# Nanobody design against a bacterial response regulator

The target was a response regulator transcription factor from the Terrabacteria group, possibly just one domain of the full protein.

Target sequence: MKLAAVVADLMMYSRIEAVASAAGAGLVRVDTPAELPPPGELDLVLIDWSARHPDWAKAIRGWLGSNTSARVIMFGQHTDLVAHREARAAGLGPMVARSKLISDLARLID

The starting binder was a 113-residue nanobody, numbered here sequentially along its chain and not by an antibody scheme.

Starting binder: QVQLVESGGGLVQPGRSLRLSCAASGYTHPIVYMAWYRQAPGKQRELVASIDFTDDTDYADSVKGRFTISRDNGKNTVYLQMNSLKPEDTAVYYCNVQNNNYWGQGTQVTVSS

Predicted complex (target, then binder):
């Protein structure tokens, strides 16, 4: 199991890293979607949607292409209605609350 | 090998119902997002309904209150219950996983008198 996290917030990264380490999963951290490894090398990508730049939606969709193995989950503040609306409009899959991501992450790595 | 198989389409009269199924096979890990899209002749493919791993759902305005997306617990199967069908619902319906550019053949829904 190989994960990538597009996250600059070190506290959030530390929480993701703790879960990944406990599950024996590999984890890489990048600052932007442009730095992601090829999708065929990954099983799950976690994206801090609160840090998004306007070009991220296109970059993530282009990176994913027709790959069927990499899963994408965006996370952010559950109260950020603009971020939720923009994630839906971008068609990138779910944007979930940070706490929900952490509570479910071990199950998703399984 | 990953496969997406849509089924349940057909020819029905306005006001009737259909239930579409999508079987997703060959995935080795839990699917986190599934969606139904549709494409009418000469139009762009459009999102109809989506469901994520927390069971949060979303719908196009044109189908709210008439269509319901659901998934089978423990299986990678998603359903679209389509009630009160209208001629403007006529399209090929596709399921999609993770909103990638990997598509099956779809299932035709035709609503006509």
């Amino acid at each position: 199991m190989k994960l990538a996290a597009v996250v600059a917030d070190l506290m959030m990264y530390s929480r993701i890293e703790a879960v990944a380490s406990a599950a024996g999963a590999g984890l890489v951290r990048v600052d932007t979607p442009a730095e992601l490894p090829p999708p065929g090398e990954l099983d799950l990508v976690l994206i801090d949607w609160s840090a998004r730049h306007p070009d991220w939606a296109k970059a993530i969709r282009g990176w994913l292409g027709s790959n069927t193995s990499a899963r994408v989950i965006m996370f952010g503040q559950h109260t950020d209605l603009v971020a939720h609306r923009e994630a839906r409009a971008a068609g990138l899959g779910p944007m979930v609350a940070r706490s929900k991501l952490i509570s479910d992450l071990a199950r998703l790595i399984d | 090998q990953v496969q997406l198989v849509e089924s349940g389409g057909g020819l029905v009269q306005p006001g009737r119902s259909l239930r579409l199924s999508c079987a997703a096979s060959g995935y080795t890990h839990p699917i986190v997002y599934m969606a139904w899209y549709r494409q009418a002749p000469g139009k762009q493919r459009e999102l109809v309904a989506s469901i994520d791993f927390t069971d949060d759902t979303d719908y196009a305005d044109s189908v709210k209150g008439r269509f319901t997306i659901s998934r089978d617990n423990g299986k990678n199967t998603v359903y679209l219950q389509m009630n009160s069908l209208k001629p403007e619902d006529t399209a090929v319906y596709y399921c999609n996983v993770q909103n990638n550019n990997y598509w099956g053949q779809g299932t035709q829904v035709t609503v006509s008198s």

The site spanned helices, strands and loops of the target. In the starting model, CDR1 lay over target M1, R71, I73 and P94, while CDR2 reached a hydrophobic patch around target V96 and L108 and the charged R88 and K100. CDR3 met the target's L64 to T68 stretch and G91.

All structures and effects on binding described here were computed, and none was tested experimentally. Each candidate was made from the best design so far and compared with it.

## CDR3 and CDR1 along the target's loops

The first candidate carried N99->W in CDR3, where the asparagine had packed on target G91 and hydrogen-bonded to its backbone. Predicted binding was weakened relative to the starting design, and the replacement was dropped. The tryptophan packed on target R61 and G91 and made a backbone-to-backbone hydrogen bond with G91, while binder V2 lost target T68. A bulky ring may have been hard to seat so close to the target's main chain without shifting the binder.

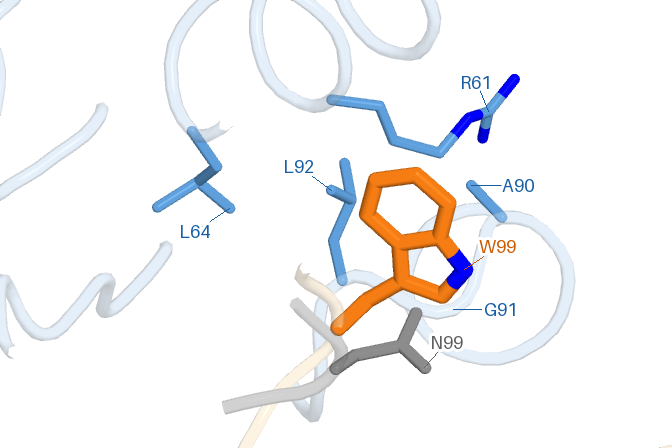
N99->W near target R61, G91 and L92, with the old side chain in gray, the new one in orange and target residues in blue. Only one of the repeated predictions is pictured each time, with dashes for its possible hydrogen bonds; the description keeps to bonds found in a majority of the models.

H29->G replaced a CDR1 histidine that had packed on target M1 and R71. The resulting nanobody was predicted to be a looser binder than the best design so far and was set aside. Glycine only grazed R71. Binder V2 and Y27 found new contacts around target N67 and S69, while binder Y102 lost target T68. The rearrangement apparently did not make up for the missing side chain.

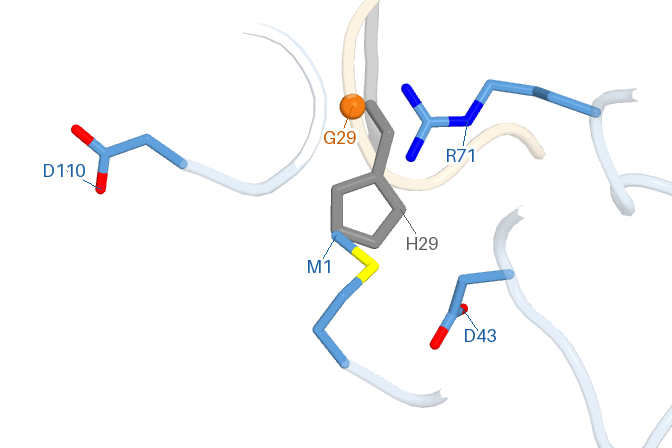
H29->G with target M1, D43, R71 and D110.

## CDR2 at target R88

D58->Y replaced a CDR2 aspartate that had packed on target R88 and formed a salt bridge with it. Set against the best design so far, this variant was a stronger binder in the prediction, and it was carried forward. The tyrosine packed on R88, as did the binder's framework residue L47. Binder V32 reached target L108, and binder F53 gained a backbone hydrogen bond to target R107, although CDR3 lost contacts with target L64, N67 and G91.

An exposed salt bridge competes with water and often contributes little, whereas an aromatic ring can cover the flat, charged end of an arginine. That may explain the gain, though the wider shift in contacts could also have contributed.

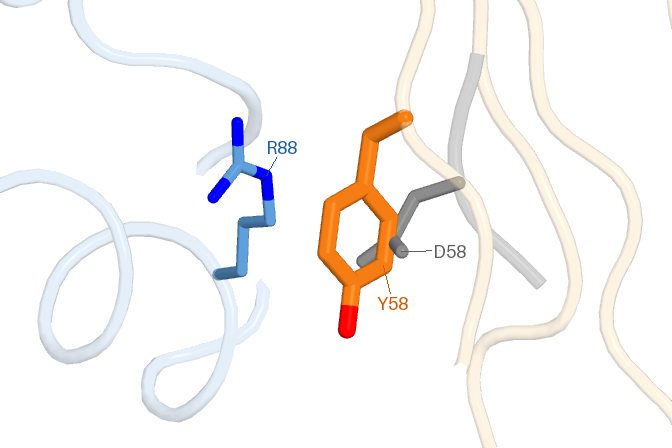
D58->Y beside target R88.

## CDR3 and CDR1 on either side of target R71

N99->D put a charge on the CDR3 residue that by now packed on target L92, hydrogen-bonded to the L92 backbone and used its own backbone to bond with target R61. The variant showed poorer predicted binding and was not kept. Aspartate preserved the packing and the R61 bond but lost the bond to L92, and binder Y102 lost target T68. Unlike asparagine, a charged aspartate cannot donate a hydrogen bond, so it was probably a poor neighbor for backbone carbonyls.

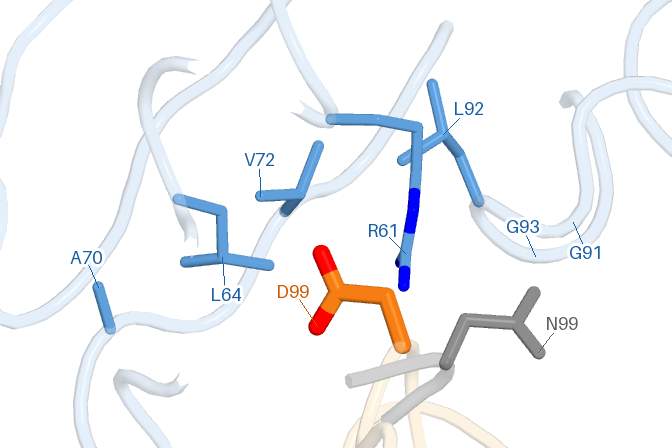
N99->D among target R61, G91, L92 and G93.

Q98->N shortened a CDR3 side chain that had packed on target R71. Modeled binding was enhanced, and this candidate became the best design so far. The asparagine made only faint contact with R71, while binder H29 gained packing on target D43. The shorter side chain may have let CDR1 settle more closely, but the contacts did not fully explain the improvement.

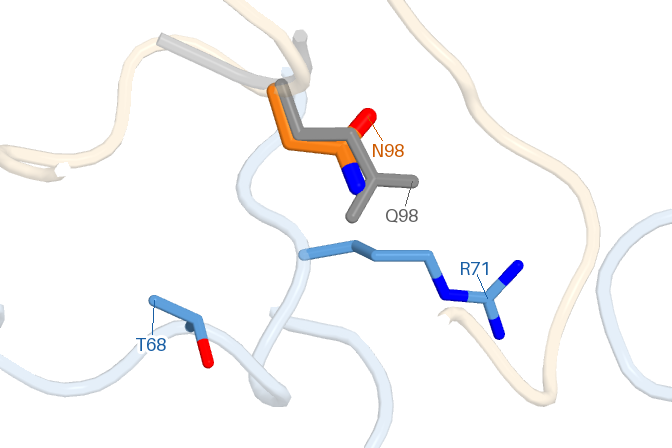
Q98->N with target T68 and R71.

H29->R replaced the CDR1 histidine, which now packed on target M1, D43 and R71 and hydrogen-bonded to D43. Modeling suggested that the binder retained about the same affinity, so histidine stayed. Arginine kept the packing on M1 and R71 and formed a salt bridge with D43. Either side chain seemed able to cover this patch and supply a partner for the acid.

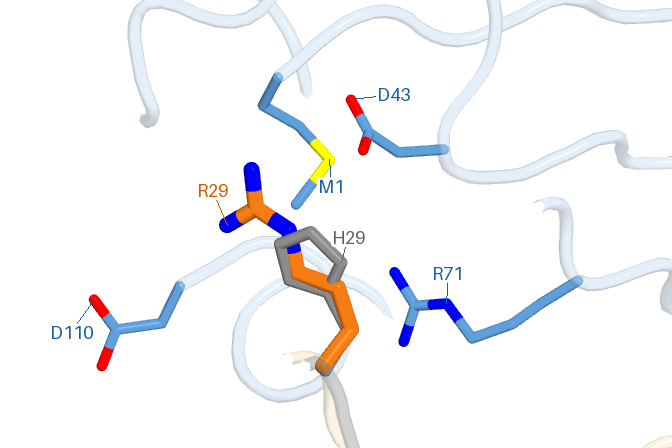
H29->R with target M1, D43, R71 and D110.

The next candidate combined P30->S + N99->G. In CDR1, the proline had made a backbone hydrogen bond to target R71. In CDR3, the asparagine had packed on target G91 and L92 and bonded to the backbones of L92 and G93, with its own backbone bonded to target R61. Predicted binding improved relative to the best design so far, and both replacements were carried forward.

Serine kept the R71 bond and added backbone and side-chain hydrogen bonds to target D110, while glycine kept only the R61 bond. Binder H29 gained packing on D110, binder F53 reached target P94, and binder N101 bonded to the R61 backbone, though binder V32 lost target L108. Serine offers hydrogen-bond donors that proline lacks, and glycine may have eased the fit of CDR3. Neither was tried alone, so the credit could not be divided.

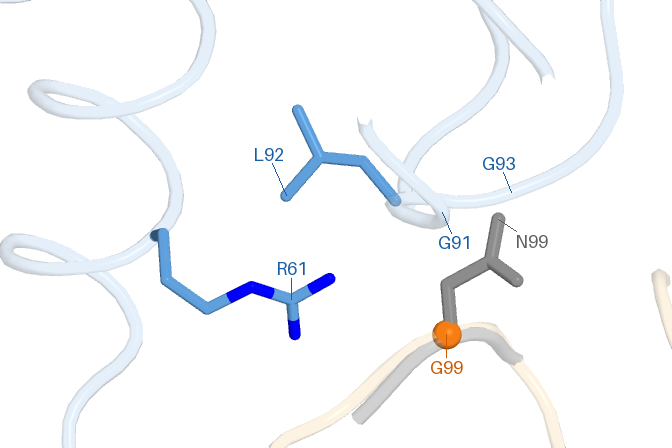
N99->G, one of the two replacements, beside target R61, G91, L92 and G93.

## The edges of CDR1 and CDR3

Y27->S replaced a CDR1 tyrosine that only brushed target T68. The resulting nanobody was predicted to be a far looser binder than the best design so far and was dropped. Serine made no steady target contact, and nearby binder H29 lost its packing on target M1 and both its packing and its hydrogen bond with target D110. The tyrosine probably supported the shape of CDR1, a role that its slight contact with the target would not have revealed.

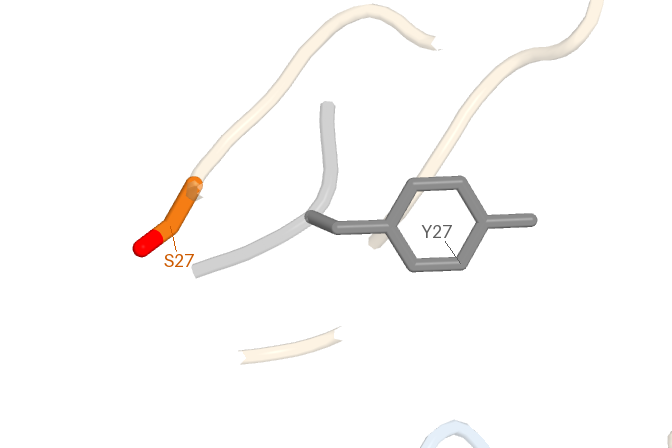
Y27->S with the earlier binder laid onto the new pose and no target residue near enough to be drawn.

N98->Q + G99->S lengthened two adjacent CDR3 residues. The asparagine had lightly touched target R71, L92 and G93, and the glycine had made a backbone hydrogen bond to target R61. Set against the best design so far, the variant was a much weaker binder in the model, and neither replacement was kept.

Glutamine packed on R71, and serine packed on L92 and bonded to the backbones of L92 and G93, but the R61 bond disappeared. Binder V32 regained target L108 as binder F53 lost target P94. The result fitted the idea that this stretch had little room for side chains even when they made contacts, although the two effects could not be separated.

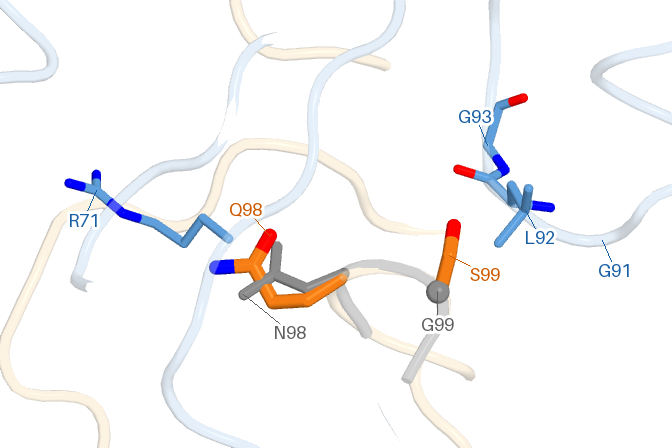
N98->Q + G99->S with target R71, G91, L92 and G93.

N101->Q extended a CDR3 asparagine that had hydrogen-bonded to the side chain and backbone of target R61, and had both packed on and bonded to target G65. The variant showed essentially unchanged predicted binding, and asparagine was retained. Glutamine simply packed on R61, and binder Y102 lost target T68. The lost hydrogen bonds were perhaps worth little more than the bonds to water that could replace them.

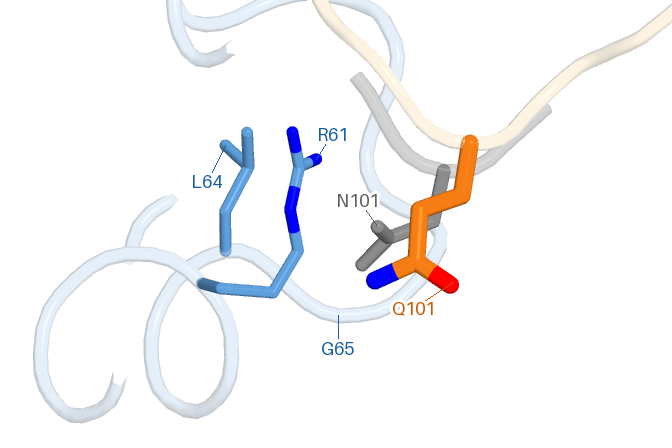
N101->Q with target R61, L64 and G65.

## Around target P94

D52->W + N101->L replaced a CDR2 aspartate that had packed on target P94, along with the CDR3 asparagine bonded to target R61 and G65. Computed binding was greatly diminished, and the pair was discarded. The model could not place the binder with confidence, so no new contacts could be assigned. Tryptophan may have been too large for the space beside P94, or leucine may have suited its polar surroundings poorly, but neither was isolated.

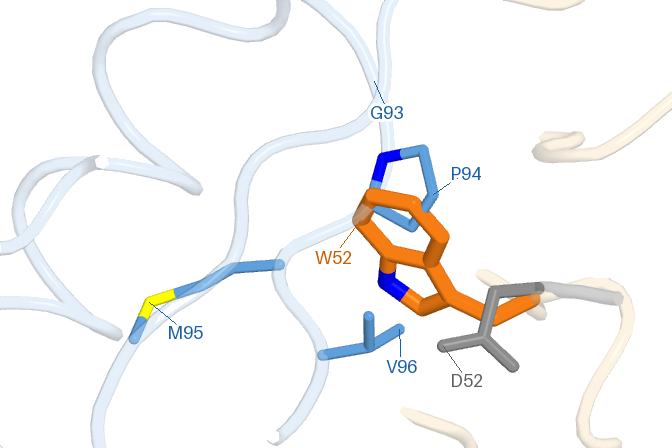
D52->W, one of the two replacements, near target G93, P94, M95 and V96, with the variant laid onto the earlier design's pose.

Y33->R replaced the CDR1 tyrosine that had packed on target G93 and P94. Modeling suggested that the binder lost a great deal of affinity, and the tyrosine stayed. No reliable bound arrangement emerged here either. Glycine and proline offer a good surface for an aromatic ring, and a flexible, charged arginine was probably a poor substitute on it.

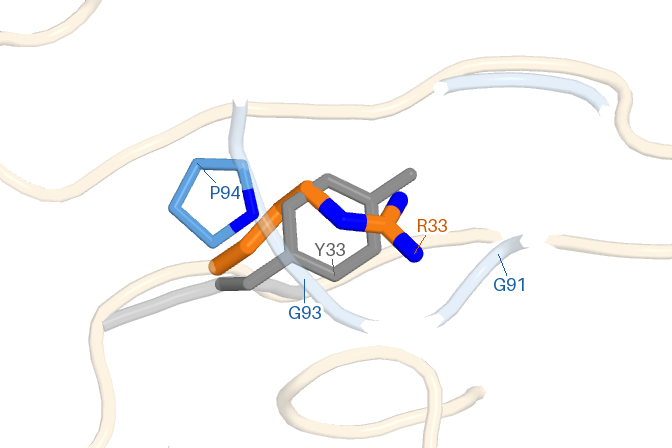
Y33->R near target G91, G93 and P94, with the variant laid onto the earlier design's pose.

## CDR1 at target D43 and D110

S30->Y replaced the CDR1 serine that had hydrogen-bonded to target R71 through its backbone and to target D110 through both backbone and side chain. Predicted binding was about unchanged relative to the best design so far, so serine was kept. Tyrosine held the R71 bond and packed on target L108, but both it and binder H29 lost contact with D110. New hydrophobic packing seemed roughly to offset the lost polar contacts.

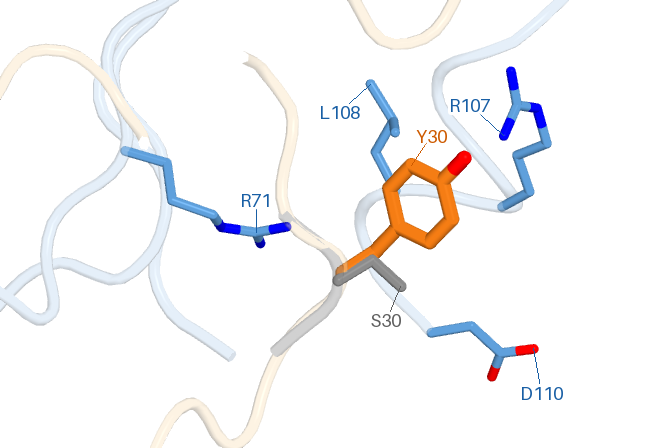
S30->Y with target R71, R107, L108 and D110.

H29->N + Y33->S shrank two CDR1 residues. The histidine had packed on target M1, D43, R71 and D110 and hydrogen-bonded to both acids, and the tyrosine had covered target G93 and P94. The resulting nanobody was predicted to bind more loosely than the best design so far and was not pursued.

Asparagine packed only on R71, and serine only on P94. Binder S30 lost its bonds to D110 and binder D52 lost P94, while binder V32 gained target L108 and binder D56 formed a salt bridge with target K100. Reduced coverage of both patches was a plausible cause, though the share of each replacement was unknown.

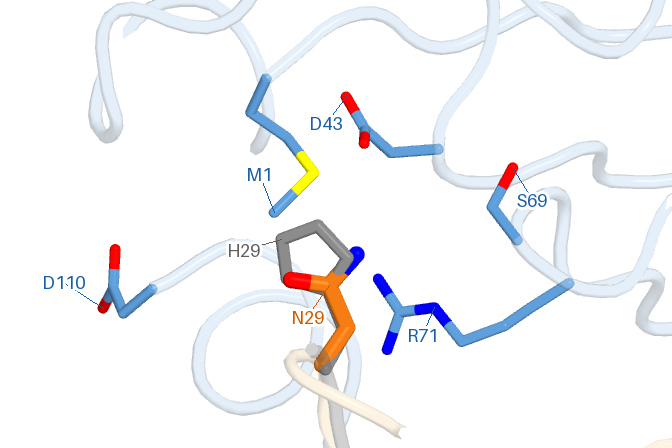
H29->N, one of the two replacements, with target M1, D43, R71 and D110.

H29->R was tried again, now in a design where the histidine bonded to target D110 as well as D43 and still packed on target M1 and R71. Set against the best design so far, the variant was a roughly equivalent binder in the prediction, and histidine remained. Arginine packed on M1, R71 and D110 and again formed a salt bridge with D43. As before, a full positive charge appeared to add little to what histidine provided.

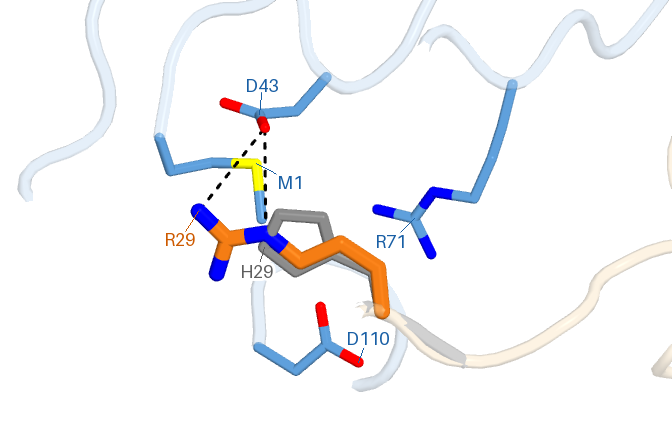
H29->R in the design carrying S30, with target M1, D43, R71 and D110.

## The aromatic contact with target R88

Y58->W enlarged the CDR2 ring that had packed on target R88. The variant showed about the same predicted binding, and tyrosine was kept. Tryptophan also packed on R88, while binder N101 lost its packing on target G65. One ring probably covered the useful surface of the arginine already.

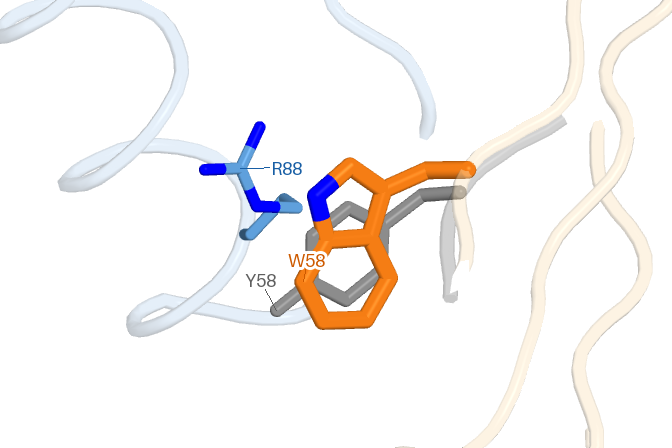
Y58->W beside target R88.

## The resulting design and what the predictions favored

The best design overall carried P30->S + D58->Y + Q98->N + N99->G. It was predicted to bind far better than the starting nanobody, and its interface was modeled with confidence.

Final binder: QVQLVESGGGLVQPGRSLRLSCAASGYTHSIVYMAWYRQAPGKQRELVASIDFTDDTYYADSVKGRFTISRDNGKNTVYLQMNSLKPEDTAVYYCNVNGNNYWGQGTQVTVSS

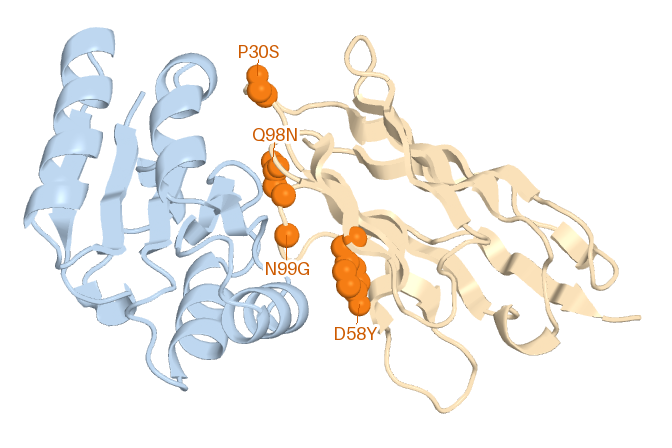
The whole final complex, with the target in pale blue, the binder in pale orange and the side chains that differ from the start as orange spheres.

The predictions favored aromatic side chains at several binder positions: tyrosine or tryptophan at 58 against target R88, tyrosine at 33 over target G93 and P94, and tyrosine at 27, probably to support CDR1. Binder F53 covered the hydrophobic patch of target I73, P94, V96 and L108, but it was never varied, so its importance was inferred from contacts alone.

Near target M1, D43 and R71, the models preferred a sizeable hydrogen-bond donor at binder position 29, either histidine or arginine. Position 30 accepted serine bonded to target D110 or tyrosine packed on target L108. In CDR3, the favored design had short residues against the target's G91 to G93 loop, with asparagine at 98 and glycine at 99, the latter tested only alongside serine at 30. Position 101 tolerated either asparagine or glutamine.

The predictions argued against bulk or negative charge at binder position 99, small residues at 27 and 29, arginine at 33, and the pairing of tryptophan at 52 with leucine at 101. Extra hydrogen bonds and salt bridges were not reliable signs of better predicted binding, which seemed to depend more on how well each side chain fitted its space.